Engineer: This site on dUTP diphosphatase from Thermodesulfobacteriota mixes exposed hydrophobic side chains with loops whose backbone is polar. A binder has to cover the greasy patches without leaving polar groups stranded.

The target sequence is: MKIRVWRKDPRARLPERASEGAVGFDLFALEDQEIPPAEPTFVRTGLVIQTERPYALFIFPRSSLFRKKGLIFPHSAGVIDFDYCGEEDELKILVLNLRGEVVKVAAGERLAQMVLLGVAPEVELEEVSGPPAENSRGGFGSTGGYR

The starting minibinder, 94 residues long, is: GELIFEKITKFKDADTGKEVELPMRLYPADESERANGAVAVIEFYFPPNGALHTTYVVKEDGKFYVTLDPNDPDAAYFPLAEMFADAYRAYKNR

Analyst: Every structure and binding outcome here comes from computation, with no measurement behind it. The binder's strands lie against target P40, F42, P74, L96 and L98, while its loops meet the target helix carrying F66 and R67. Each candidate is compared with the parent sequence, meaning the best design so far.

Engineer: Would F78Y, in a binder loop, strengthen the grip on the target?

Analyst: No, predicted binding stays roughly where it is, so F78 remains. The phenylalanine rests against target F66, R67, G70 and R99. Tyrosine keeps most of that packing and hydrogen-bonds to the backbone of F66 and R67. Those bonds may only repay the cost of taking the hydroxyl out of water.

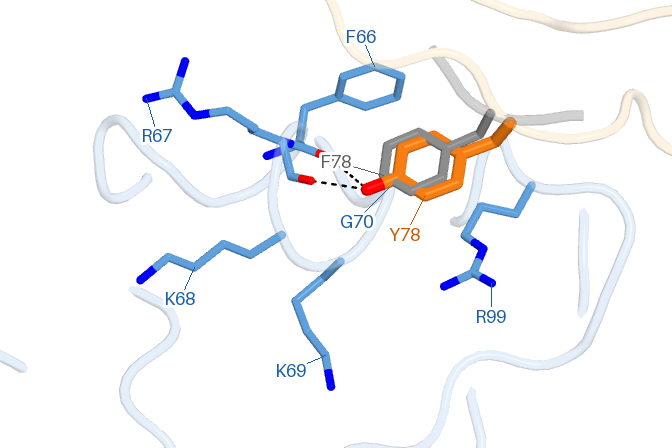
F78Y beside target F66, R67, G70 and R99, with the old side chain gray, the new one orange and target residues blue. In every panel, a dashed line is a polar contact in that particular model; the text follows the consensus of the predictions, so the two can differ.

Engineer: Does the loop mutation L68F weaken binding?

Analyst: Yes, it is predicted to. Leucine fits against target F66 and I72, whereas the phenylalanine candidate cannot be placed reliably. The ring may be too bulky, though there are no trustworthy new contacts to confirm that.

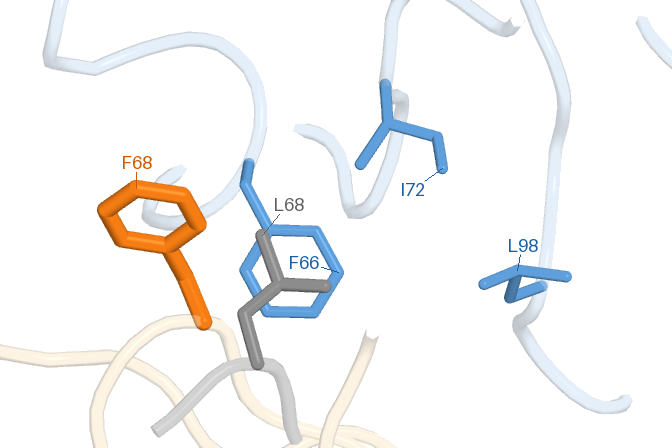
L68F with target F66, I72 and L98.

Engineer: Does A76M, also in a loop, make the binder less effective?

Analyst: Yes, far less effective in the prediction. Alanine sits against F66 and R67 on the target helix, and with methionine the bound arrangement becomes uncertain. I infer that there is little room beyond a methyl group.

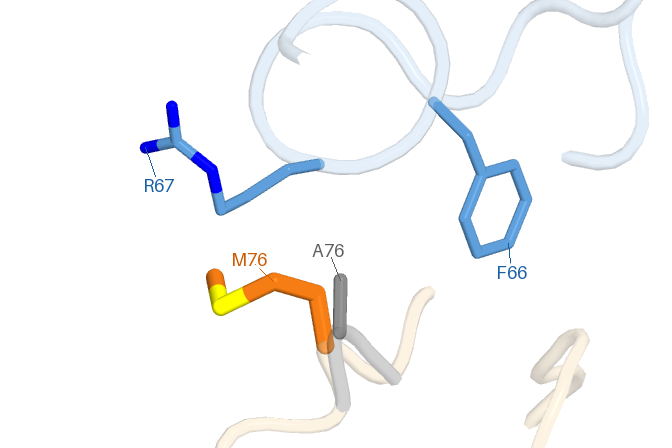
A76M with target F66 and R67.

Engineer: Is the D15Q candidate a stronger binder than the parent sequence?

Analyst: Yes, it is computed to be stronger, and D15Q is carried forward. The loop aspartate has no lasting contact with the target. Glutamine hydrogen-bonds to the backbone of target V79 and D81 and lies against I80 and Y84. A longer, neutral amide can donate bonds that aspartate cannot, and probably avoids repelling D81. Elsewhere, binder L22 gains target P74 and binder H53 bonds to target S76, while binder T9 loses its bond to target A38.

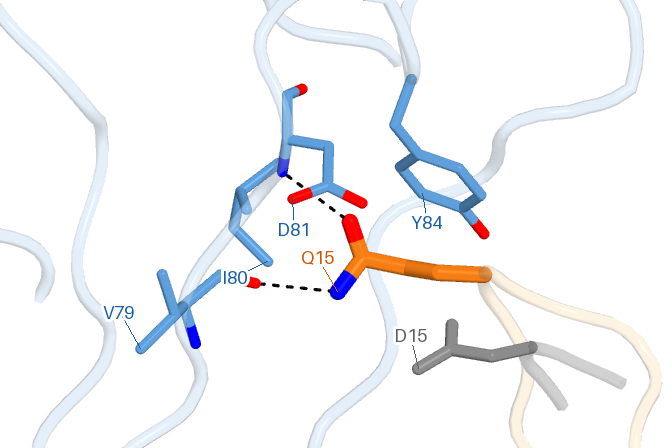
D15Q with target V79, I80, D81 and Y84.

Engineer: Would A76W tighten the binder's hold?

Analyst: No, the modelled hold is much weaker. Tryptophan still touches target R67 but loses alanine's contact with F66. Both a flexible chain and a large ring fare badly here, which suggests a size limit.

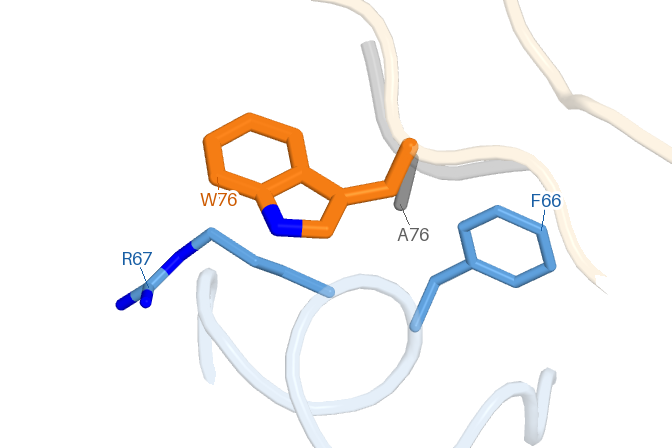
A76W with target F66 and R67.

Engineer: Does F46Y, on the binder's third strand, weaken binding?

Analyst: No, it strengthens predicted binding and joins the parent sequence. Both rings lie against target P74 and H75, and tyrosine also reaches L94. Its hydroxyl may suit this partly polar edge, but no new hydrogen bond appears. Phenylalanine also reaches L94 in the starting design, so that contact is an incomplete explanation.

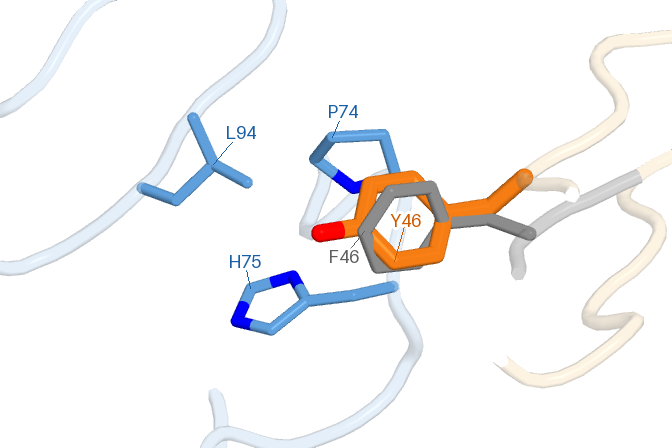
F46Y with target P74, H75 and L94.

Engineer: Does Q15N render the binder less effective?

Analyst: Yes, it is expected to bind less well, so Q15 stays. Asparagine touches and hydrogen-bonds to target Y84, but gives up I80 and the backbone bonds to V79 and D81. New contacts from binder D13 to target F42 and binder A14 to target K92 do not compensate. The same amide on a shorter stalk apparently cannot reach the backbone.

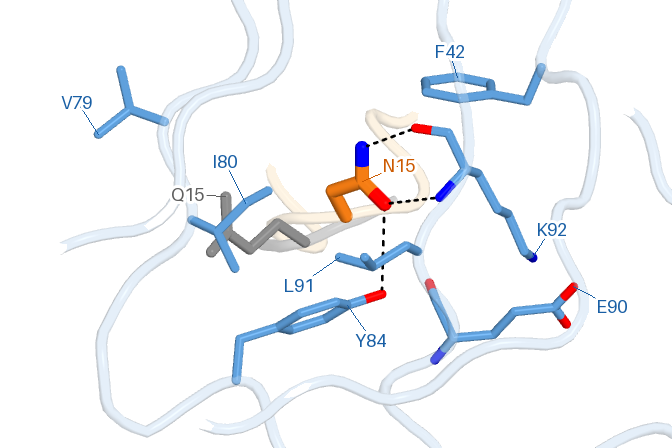
Q15N with target residues including V79, I80 and Y84.

Engineer: Does the L52A candidate, altered on the fourth strand, bind more strongly than the parent sequence?

Analyst: No, it is predicted to bind more weakly. Neither residue holds a consistent target contact. However, binder M24 loses target A38 and binder Y46 loses P74 and L94, although binder A81 gains a backbone bond with target L98. Leucine may support the sheet that positions the contacting residues.

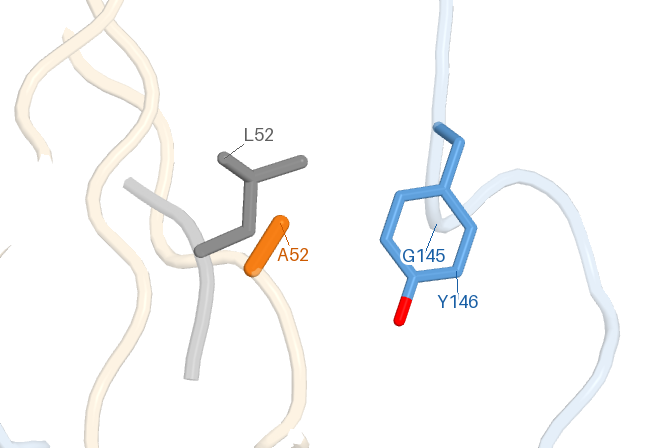
L52A with target G145 and Y146.

Engineer: Would L22W, on the second strand, strengthen the grip?

Analyst: No, it weakens the computed grip. Tryptophan covers target P40 and P74 just as leucine does, while binder Y46 comes away from P74 and L94. The larger ring finds no new partner and may crowd its neighbours.

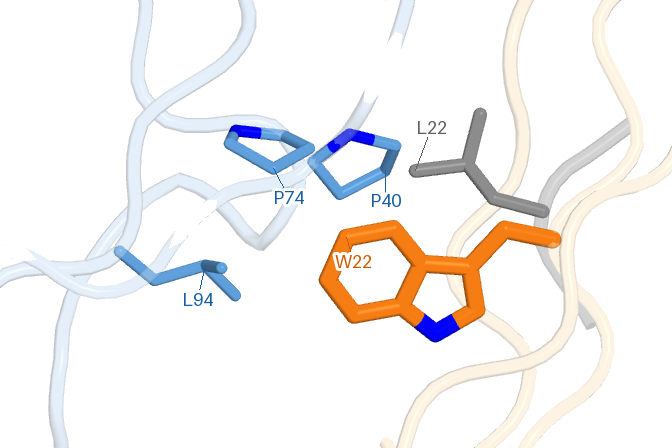
L22W with target P40, P74 and L94.

Engineer: Does K7I, on the first strand, weaken binding?

Analyst: Yes, the predicted loss is large. Lysine lies against target A38 and forms a salt bridge with E39, and isoleucine maintains neither. Binder N49 and A51 also lose target H75, and binder F44 shifts from target L98 to P74. Lysine's reach and charge may help seat the whole sheet.

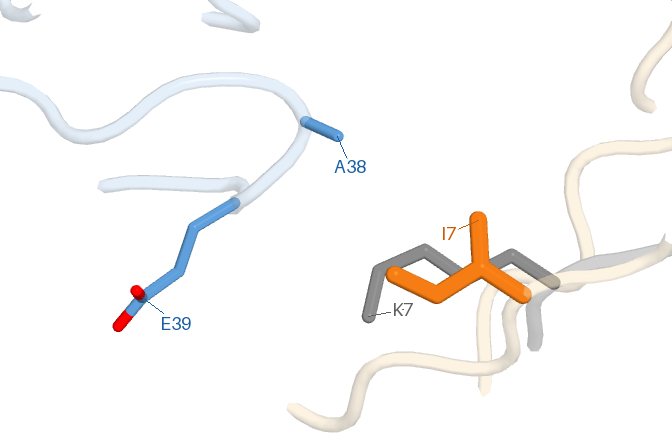
K7I with target A38 and E39.

Engineer: Does H53R, on the fourth strand, leave the binder less effective?

Analyst: Yes, less effective as modelled. Histidine nestles against target I72, P74 and S76, hydrogen-bonding to S76 and the backbone of F73. Arginine keeps the F73 bond and still touches S76, but loses the rest. Binder Y46 also loses target P74, while binder F78 gains R67. The compact ring seems better at combining packing with hydrogen bonding.

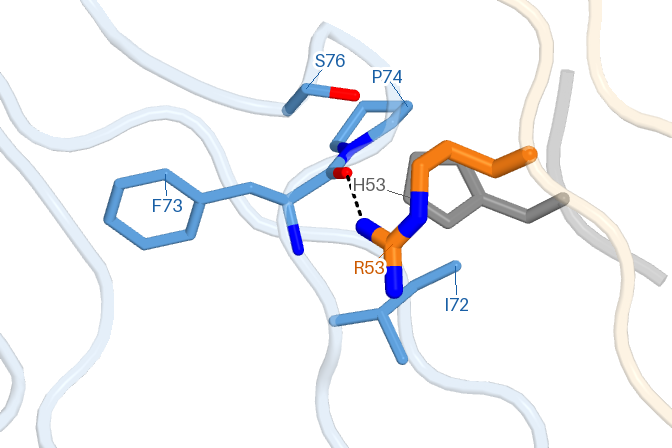
H53R with target I72, F73, P74 and S76.

Engineer: Is the F44V candidate, changed on the third strand, stronger than the parent sequence?

Analyst: Yes, its predicted binding is stronger, and it becomes the parent sequence. Phenylalanine touches target L96 and L98, while valine keeps only L96, so the contacts do not explain the gain. Valine is well suited to strands, and its smaller size might let the surfaces settle together.

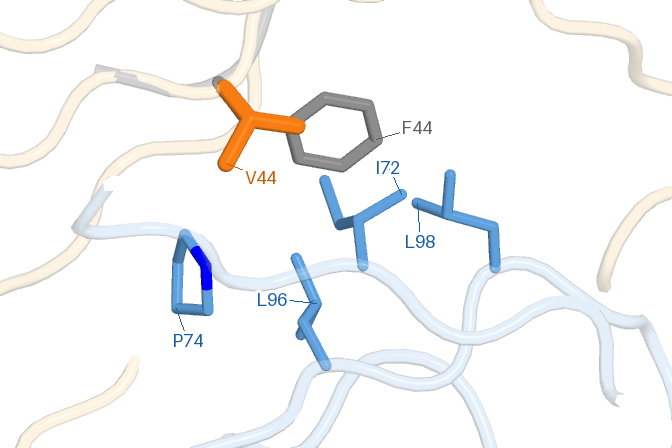
F44V with target I72, P74, L96 and L98.

Engineer: Would K59E, a charge reversal on the fourth strand, improve the grip?

Analyst: No, computed binding is about the same, and K59 stays. Neither side chain settles on the target. Elsewhere, binder L22, V44 and A81 gain contacts while K7 and Q15 lose some packing, with no evident net effect.

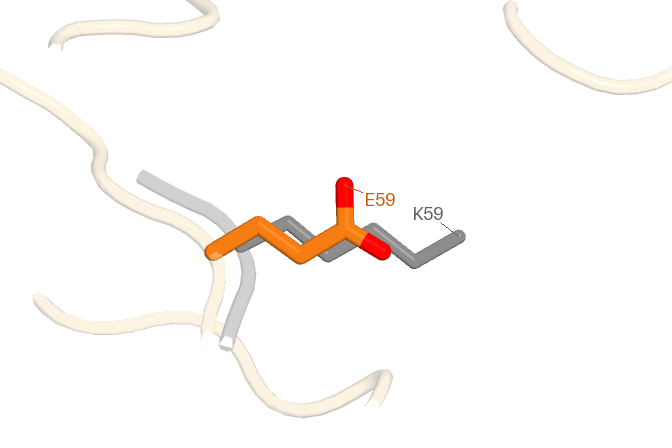
K59E, with no target residue near enough to draw.

Engineer: Does K12I, on the first strand, weaken binding?

Analyst: No, binding looks unaffected in the prediction, and the parent sequence keeps K12. Lysine and isoleucine each only graze target F42, so the added hydrophobicity probably has little to act on.

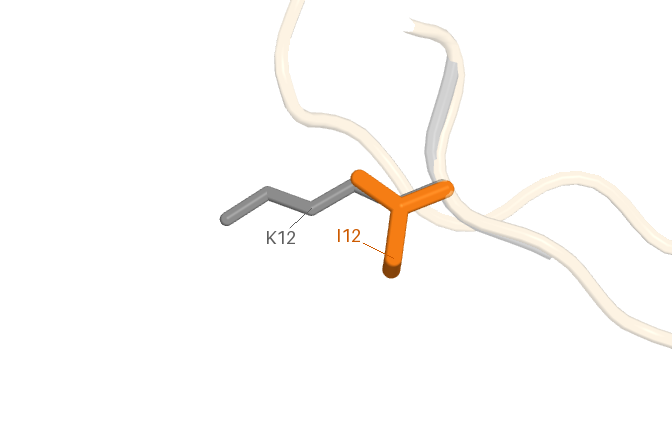
K12I, with no target residue within drawing range.

Engineer: Does F78L make the binder less effective?

Analyst: Yes, it is predicted to be much less effective. Phenylalanine spans target F66, G70 and R99, but the leucine candidate has no dependable placement. Since tyrosine is tolerated, this loop position appears to need a broad aromatic face, beyond simple hydrophobicity.

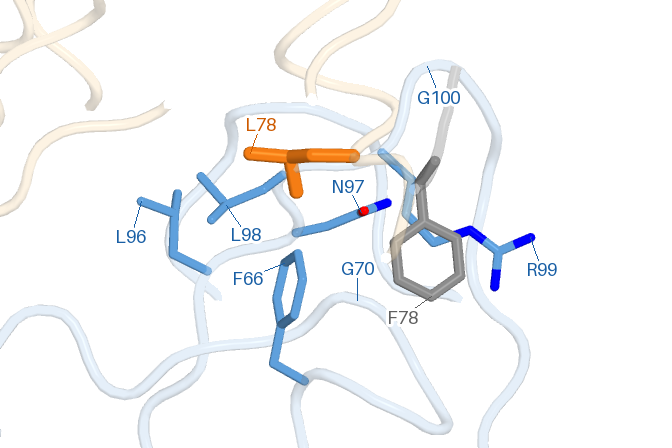
F78L laid onto the parent sequence's pose, with target residues including F66, G70 and R99.

Engineer: Which design comes out best overall?

Analyst: The one carrying D15Q, F46Y and F44V. It is predicted to bind far better than the start, and its interface is modelled with confidence.

Its sequence is: GELIFEKITKFKDAQTGKEVELPMRLYPADESERANGAVAVIEVYYPPNGALHTTYVVKEDGKFYVTLDPNDPDAAYFPLAEMFADAYRAYKNR

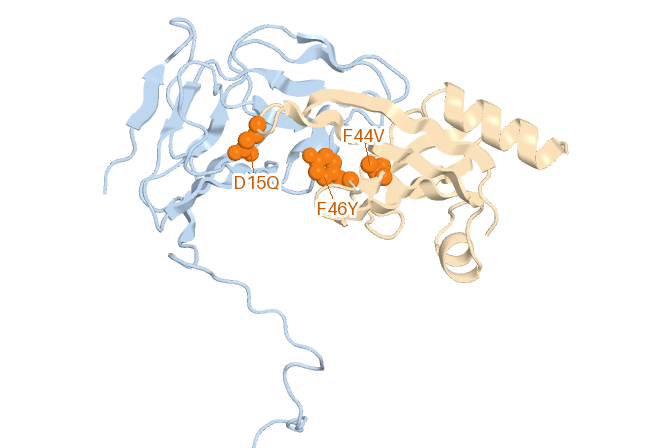
The whole final complex, with the target pale blue, the binder pale orange and side chains that differ from the start as orange spheres.

Engineer: What does this target want from a binder?

Analyst: Along the target's loops, the predictions favor polar side chains of suitable reach: glutamine at binder position 15 for the backbone of V79 and D81, histidine at 53 for F73 and S76, tyrosine at 46 against P74 and H75, and lysine at 7 near A38 and E39. Over target L96, they prefer valine to phenylalanine at 44. Around target F66, they favor leucine at 68, alanine at 76 and an aromatic ring at 78.

They argue against adding bulk at binder positions 22, 68 or 76, shortening Q15, swapping H53 for arginine, or replacing K7 or F78 with an aliphatic residue. They also favor keeping L52, despite its lack of direct contact, while the mutations tried at 12 and 59 make little predicted difference.